Substitutions in a minibinder against a DUF4258 domain-containing protein

Target, a bacterial DUF4258 domain-containing protein: MKFEISTPLGFTVRTSEEYWQRLIVKHPDIEDLEKLIELALAAPDEVRRSSRDAEVLLFYRARREERWVVAVAQRLNGDGFLITAYQTDAIKEGETVWLK

Starting binder: MVLSEEDLRLLSDFHEALKNEAPAEVVQRAADRLAREMGMTENEGQNVLKYMRGAVRDLRSHGDEMTFEEFEALFFFVLSLIRASQ

The predicted pose of the binder on its target:
Amino acid sequence: MKFEISTPLGFTVRTSEEYWQRLIVKHPDIEDLEKLIELALAAPDEVRRSSRDAEVLLFYRARREERWVVAVAQRLNGDGFLITAYQTDAIKEGETVWLK
Amino acid sequence: MVLSEEDLRLLSDFHEALKNEAPAEVVQRAADRLAREMGMTENEGQNVLKYMRGAVRDLRSHGDEMTFEEFEALFFFVLSLIRASQ
């Protein structure tokens, strides 16, 4: 287990150490941002639901002006798992389902 | 740990079926073979298929692709979460 974070949407997002190591190979820039990614899950600025899958949620947290960290998670009833994480300059399309 | 050759083959077939957006029938057969090999209940197999398909599709929708190594790691983690919640 790498982390286990309760979200404001009433479910907990988890990831394994093994899966996290695979994500940082693909997105090397998030290696130093683990705590901010955990914060995006625990205290997002905005959460959007994927238009492709209602169980996929995008958790946005501002890192600085016009720069966000995104944690993408899939819900499993009262639990969830991290699909990916990255940085972005824009909040992407999708339905907003939670705002700070 | 090291997976058997059969486990790797079945997991690879499941990953490729999802990655290539194979017909629903083909995806279901790959999922069922893996579920039988791993001793999954019907409910476990259905949930694993749902969640692995969602993750693969989500990455694709963002211009990314789930590698086999990511798929393997995620598959076993997701299965463990499903089993722990029962």
């Amino acid at each position: 287990m790498k982390f286990e974070i309760s979200t404001p949407l009433g479910f907990t997002v988890r990831t394994s150490e093994e899966y996290w190591q695979r994500l940082i190979v693909k997105h090397p820039d998030i290696e130093d941002l683990e705590k901010l990614i955990e914060l995006a899950l625990a205290a997002p600025d905005e959460v959007r639901r994927s238009s492709r899958d209602a169980e996929v949620l995008l958790f946005y947290r501002a890192r600085r002006e016009e720069r966000w960290v995104v944690a993408v998670a899939q819900r499993l009833n009262g639990d969830g798992f991290l699909i990916t994480a990255y940085q972005t300059d824009a909040i992407k399309e999708g339905e907003t389902v939670w705002l700070k | 740990m090291v997976l058997s050759e059969e486990d790797l083959r079945l997991l690879s077939d499941f990953h490729e079926a999802l990655k290539n957006e194979a017909p629903a029938e083909v995806v279901q057969r790959a999922a069922d073979r893996l579920a039988r090999e791993m001793g999954m209940t019907e409910n476990e197999g259905q949930n694993v298929l749902k969640y692995m398909r969602g993750a693969v599709r989500d990455l694709r929708s963002h211009g990314d692709e789930m590698t086999f190594e990511e798929f393997e790691a995620l598959f076993f983690f997701v299965l463990s979460l499903i089993r722990a919640s029962q």

All structures and binding effects here are computed, and only experiments could confirm them.

1. The first design makes E65P in the binder's loop between helices 3 and 4, where glutamate has a backbone hydrogen bond with target K26. The substitution is predicted to boost binding greatly. Proline keeps that bond, while binder D64 gains hydrogen bonds to target K26 and H27, and binder E70 reaches target Y19. Proline restricts the backbone and may hold the loop in a useful shape. This becomes the working design.

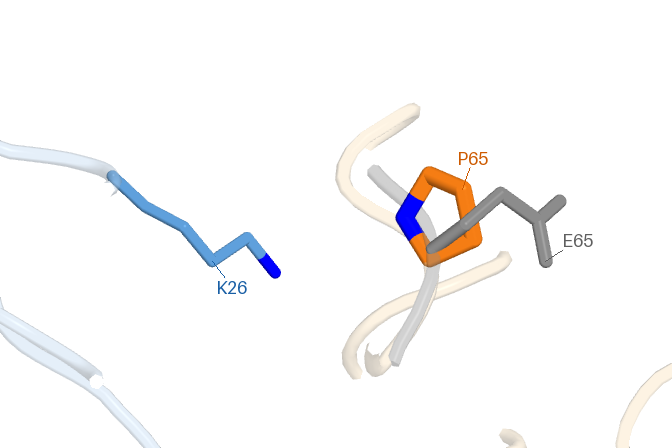
E65P beside target K26, with the old side chain gray, the new one orange and the target blue. Each close-up shows one of several predicted models, with close polar atoms joined by dashes; the text follows the consensus of the predictions, so the two can differ.

2. Y51R/F77R replaces two binder aromatics. Y51 lies against target Q74, L76 and F81 and hydrogen-bonds to the L76 backbone; F77 covers target M1, R14, T15 and S16. Predicted binding is sharply reduced. The binder cannot be placed reliably, so contacts offer no explanation.

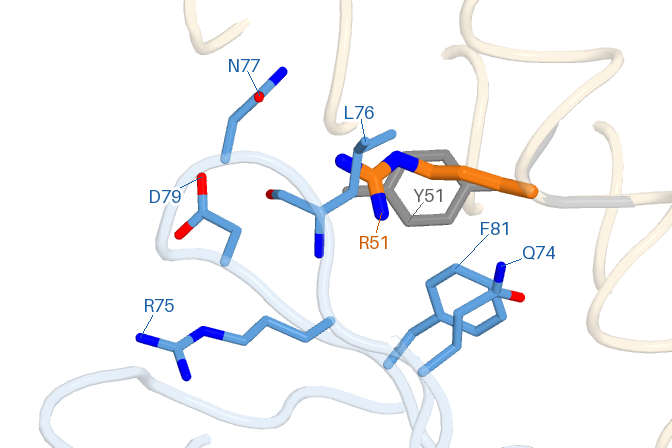
Y51R laid onto the earlier pose, near target Q74, L76 and F81.

3. A55Y enlarges a helix 3 alanine that rests on target I83. The design comes out far behind in the prediction. Tyrosine adds target Q74 and F81, but binder D58 now sits near the like-charged target D53. The ring may wedge the helix out of its preferred position.

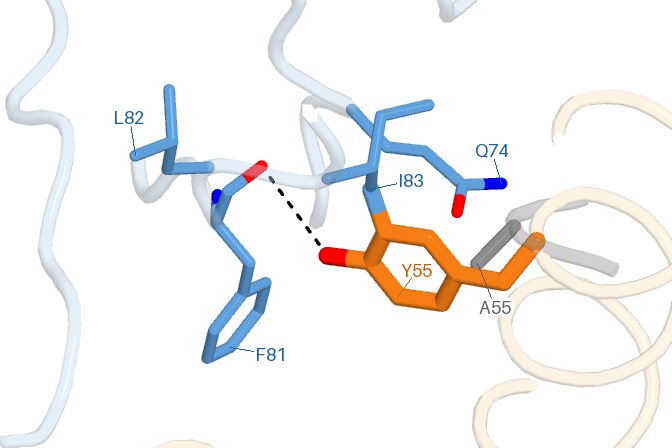
A55Y with target Q74, F81 and I83.

4. E70G/L81K alters helix 4, where E70 touches target Y19 and R22 and forms a salt bridge with K26, and binder L81 meets target R14. The pair is predicted to diminish binding greatly. Glycine only grazes Y19 and R22, while lysine contacts target M1, R14 and F81. The lost bridge or a floppier helix could be responsible, as could lysine's charge beside R14.

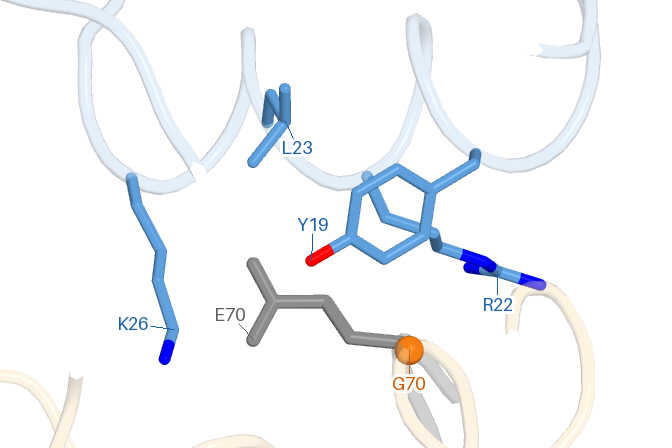
E70G with target Y19, R22 and K26.

5. L74W/F77Q changes the leucine lying against target Y19 and F81, and the phenylalanine over target M1 and R14 through S16. Predicted binding is much reduced, and no dependable arrangement of the complex emerges. Crowding at 74 and lost nonpolar surface at 77 are both plausible.

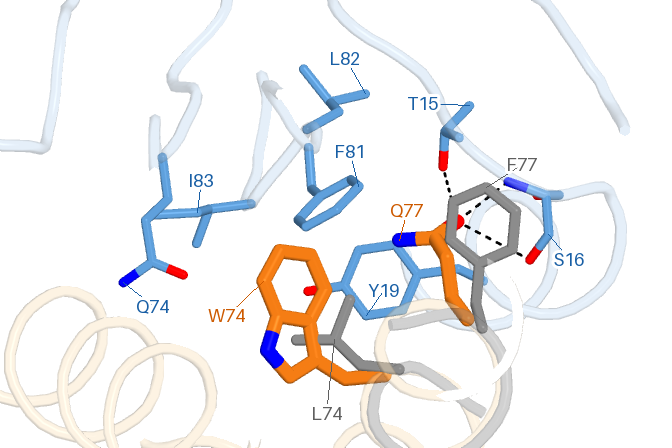
L74W/F77Q with target T15, S16, Y19 and F81.

6. E69Y/F77A replaces that same phenylalanine along with a glutamate touching target R22. In the prediction, this falls far behind the working design. Tyrosine stays on R22, whereas alanine touches target F81 and none of the ring's former partners. Uncovering that patch is a likely cost, though neither substitution is tested alone.

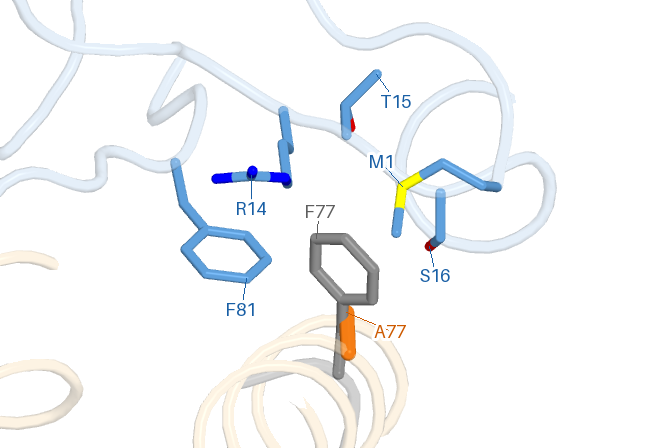
F77A with target M1, R14, T15, S16 and F81.

7. Y51A removes the helix 3 ring that contacts target Q74, L76 and F81, along with its hydrogen bond. Predicted binding is improved. Alanine keeps only F81, and binder L81 leaves target R14, but binder K50 gains a backbone hydrogen bond with target Q74 and binder I82 reaches target L76. A smaller side chain may let the helices settle against the target's strands. Y51A joins the working design.

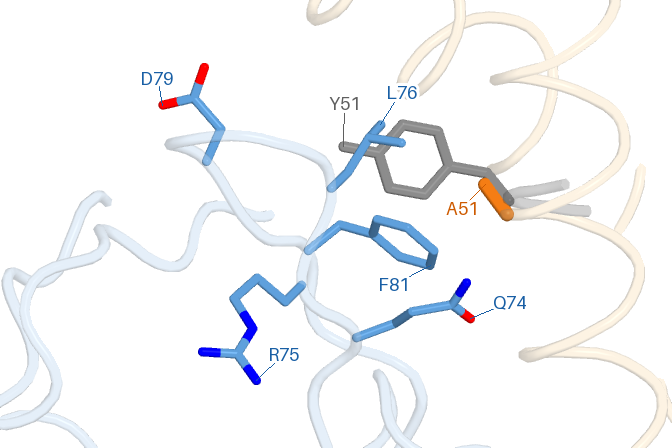
Y51A with target Q74, L76 and F81.

8. A73R puts a long, charged side chain where alanine sits against E18 and Y19 of the target helix. It is predicted to diminish binding severely. Arginine retains only Y19, while binder D58 loses target I83 and binder E69 loses target R22. This suggests a gap too tight for arginine.

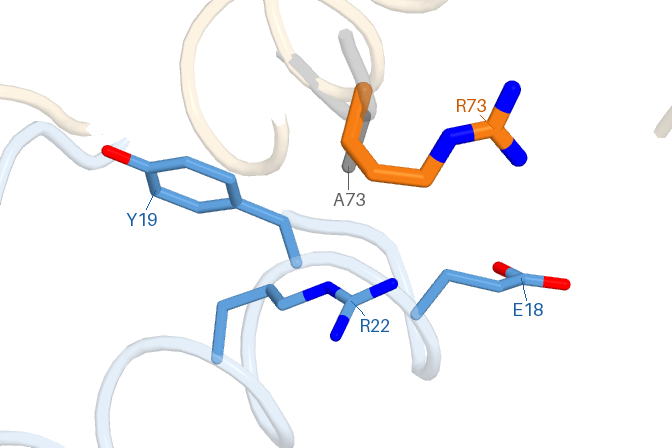
A73R with target E18, Y19 and R22.

9. L74K/F77V revisits the leucine on target Y19 and F81 and the ring on target M1 and R14 through S16. The design comes out far behind in the prediction. Its placement is uncertain, so a buried charge at 74 or poor coverage at 77 remains conjecture.

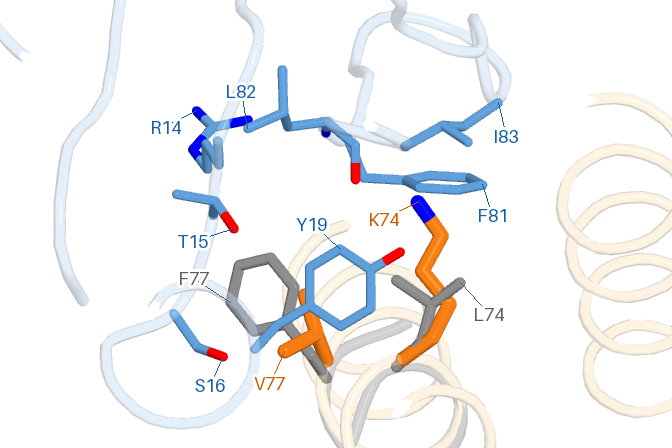
L74K/F77V laid onto the earlier pose, near target T15, S16, Y19 and F81.

10. E70W exchanges the glutamate that touches target Y19 and R22 and pairs with K26. Predicted binding is greatly reduced. Tryptophan hydrogen-bonds to Y19 and contacts target L23, K26 and T84, yet the salt bridge disappears, as do the backbone hydrogen bonds linking binder D64 and P65 to K26. The added surface apparently cannot replace that polar network.

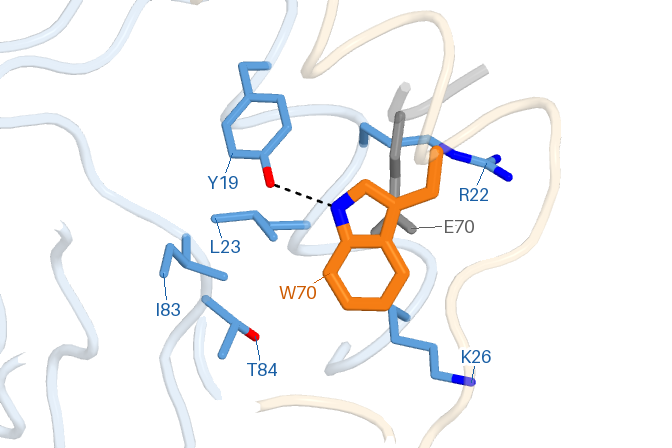
E70W with target Y19, L23, K26 and T84.

11. N47Q/D58F alters helix 3, where N47 skims target L76 and N77, and D58 rests on target I83. Together they are predicted to boost binding. Glutamine stays peripheral, while phenylalanine spreads across target V56, L58, V72, I83 and T84, and binder T67 reaches target K26. This largely nonpolar strand surface probably suits a ring better than a charge, although the two effects are not separated. Both substitutions enter the working design.

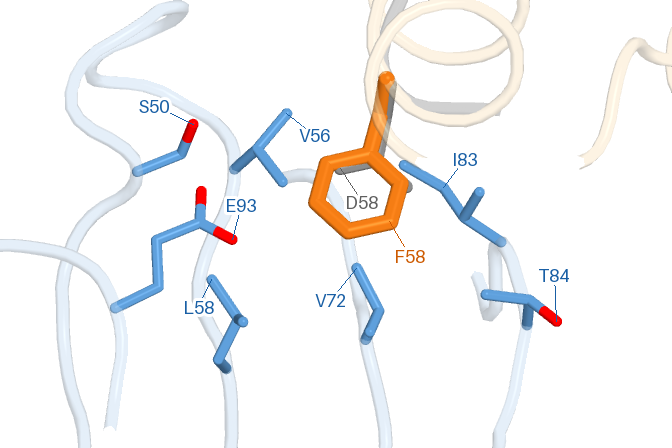
D58F with target V56, L58, V72, I83 and T84.

12. S12R/L81P changes a helix 1 serine with no consistent target partner and a helix 4 leucine touching target L76. The prediction puts this design far behind. Neither new residue makes a lasting contact with the target. Proline, lacking a backbone amide hydrogen, may distort the helix as well as giving up L76.

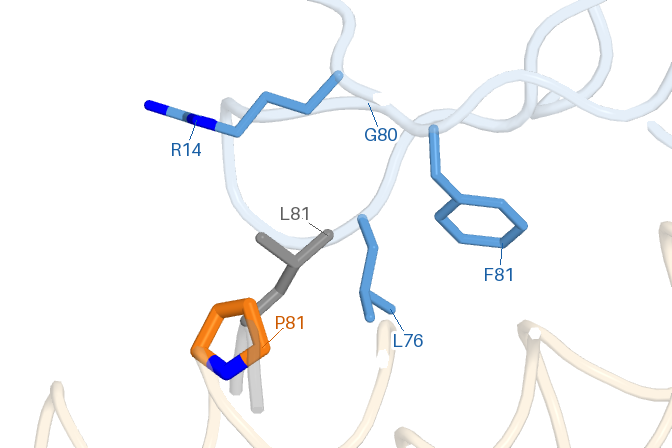
L81P with target R14, L76 and F81.

13. A55W replaces the alanine on target I83, which now also has a backbone hydrogen bond with target Q74. Predicted binding is strongly reduced. Tryptophan hydrogen-bonds to Q74 and touches target F81 and I83, but binder A51 loses F81 and binder F58 loses I83. As with tyrosine, bulk here seems to displace its neighbors.

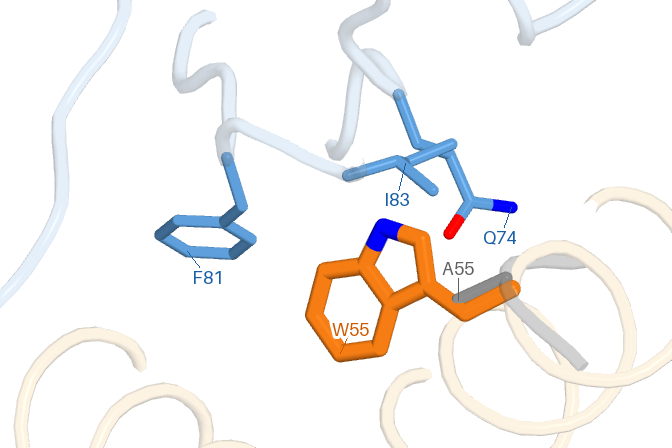
A55W with target Q74, F81 and I83.

14. S61D places an acid where serine touches R52 in a target loop. Predicted binding is essentially unchanged. The aspartate and binder E21 both form salt bridges with R52, and binder R57 bonds to its backbone, but binder F58 loses target I83. That loss, or the cost of stripping water from charges, may offset the gains. The working design keeps serine.

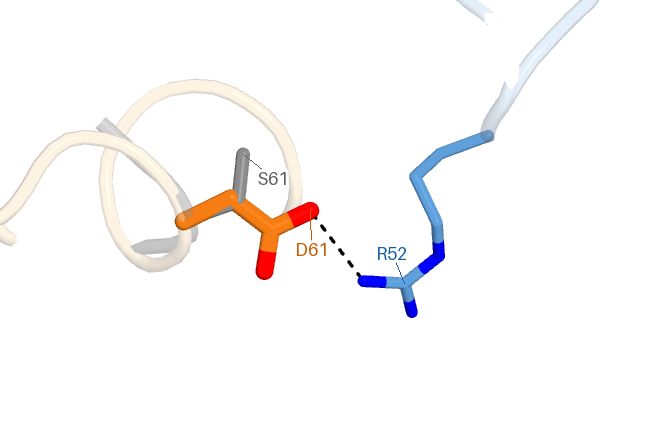
S61D with target R52.

15. Q47R/F77E swaps the glutamine at the fringe of target L76 and N77, and the ring over target M1 and R14 through S16. The pair is predicted to diminish binding. Arginine remains marginal, while glutamate touches only target T15 and F81, and binder F58 and D64 shed contacts. Losing the ring is again a plausible cause.

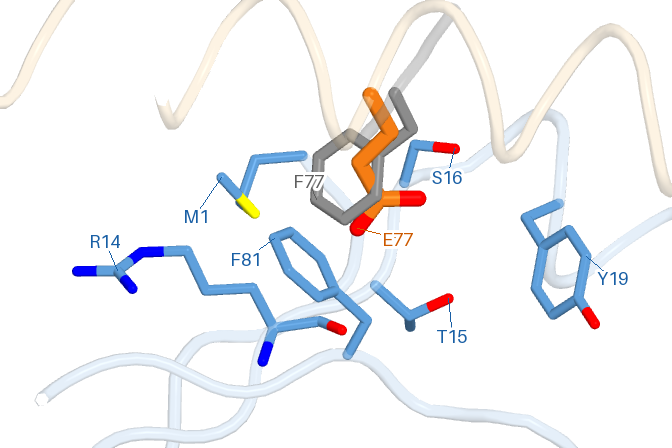
F77E with target M1, R14, T15, S16 and F81.

16. Q47W/A55W changes the same glutamine and the alanine beside target Q74 and I83. This design comes out far behind in the prediction. Binder W47 engages target L76 and N77, and W55 meets target Q74, F81 and I83, but binder K50 loses its bond with Q74 and binder F58 leaves target L58. Given A55W alone, crowding at 55 may be explanation enough.

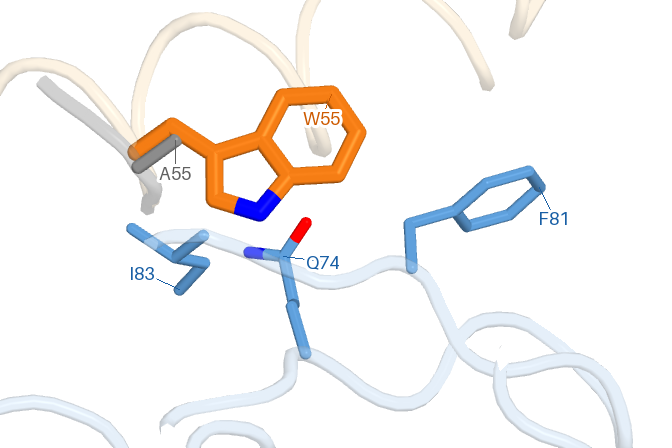
A55W with target Q74, F81 and I83.

The best design in the series is design 11, carrying N47Q/Y51A/D58F/E65P, with a confidently modelled interface and predicted binding far above the start.

Its sequence: MVLSEEDLRLLSDFHEALKNEAPAEVVQRAADRLAREMGMTENEGQQVLKAMRGAVRFLRSHGDPMTFEEFEALFFFVLSLIRASQ

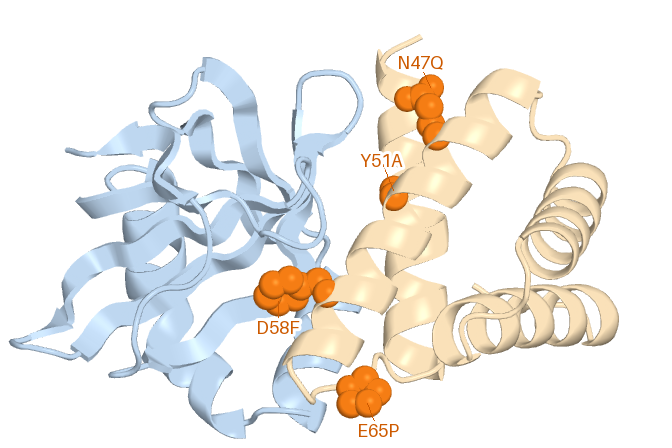
The final complex, with the target pale blue, the binder pale orange and the N47Q/Y51A/D58F/E65P side chains as orange spheres.

The predictions favor a binder that fits helices 3 and 4 closely against the target's strands and adjoining helix. They prefer alanine at binder positions 51, 55 and 73, facing target F81, I83 and Y19 respectively. Nonpolar bulk appears useful at binder F58, over the patch around target V72 and I83, at L74, against target Y19 and F81, and at F77, over target R14 through S16, although these positions are only changed in pairs. Around target K26, the predictions favor a loop proline at 65, with acidic D64 and E70 supplying salt bridges.

They argue against large rings at 55, arginine at 73, giving up the acid at 70 and, less certainly, lysine or proline at 81, while an acid at 61 brings no clear benefit. On this target, a side chain's extra contacts seem to help predicted binding only when its neighbors can keep theirs.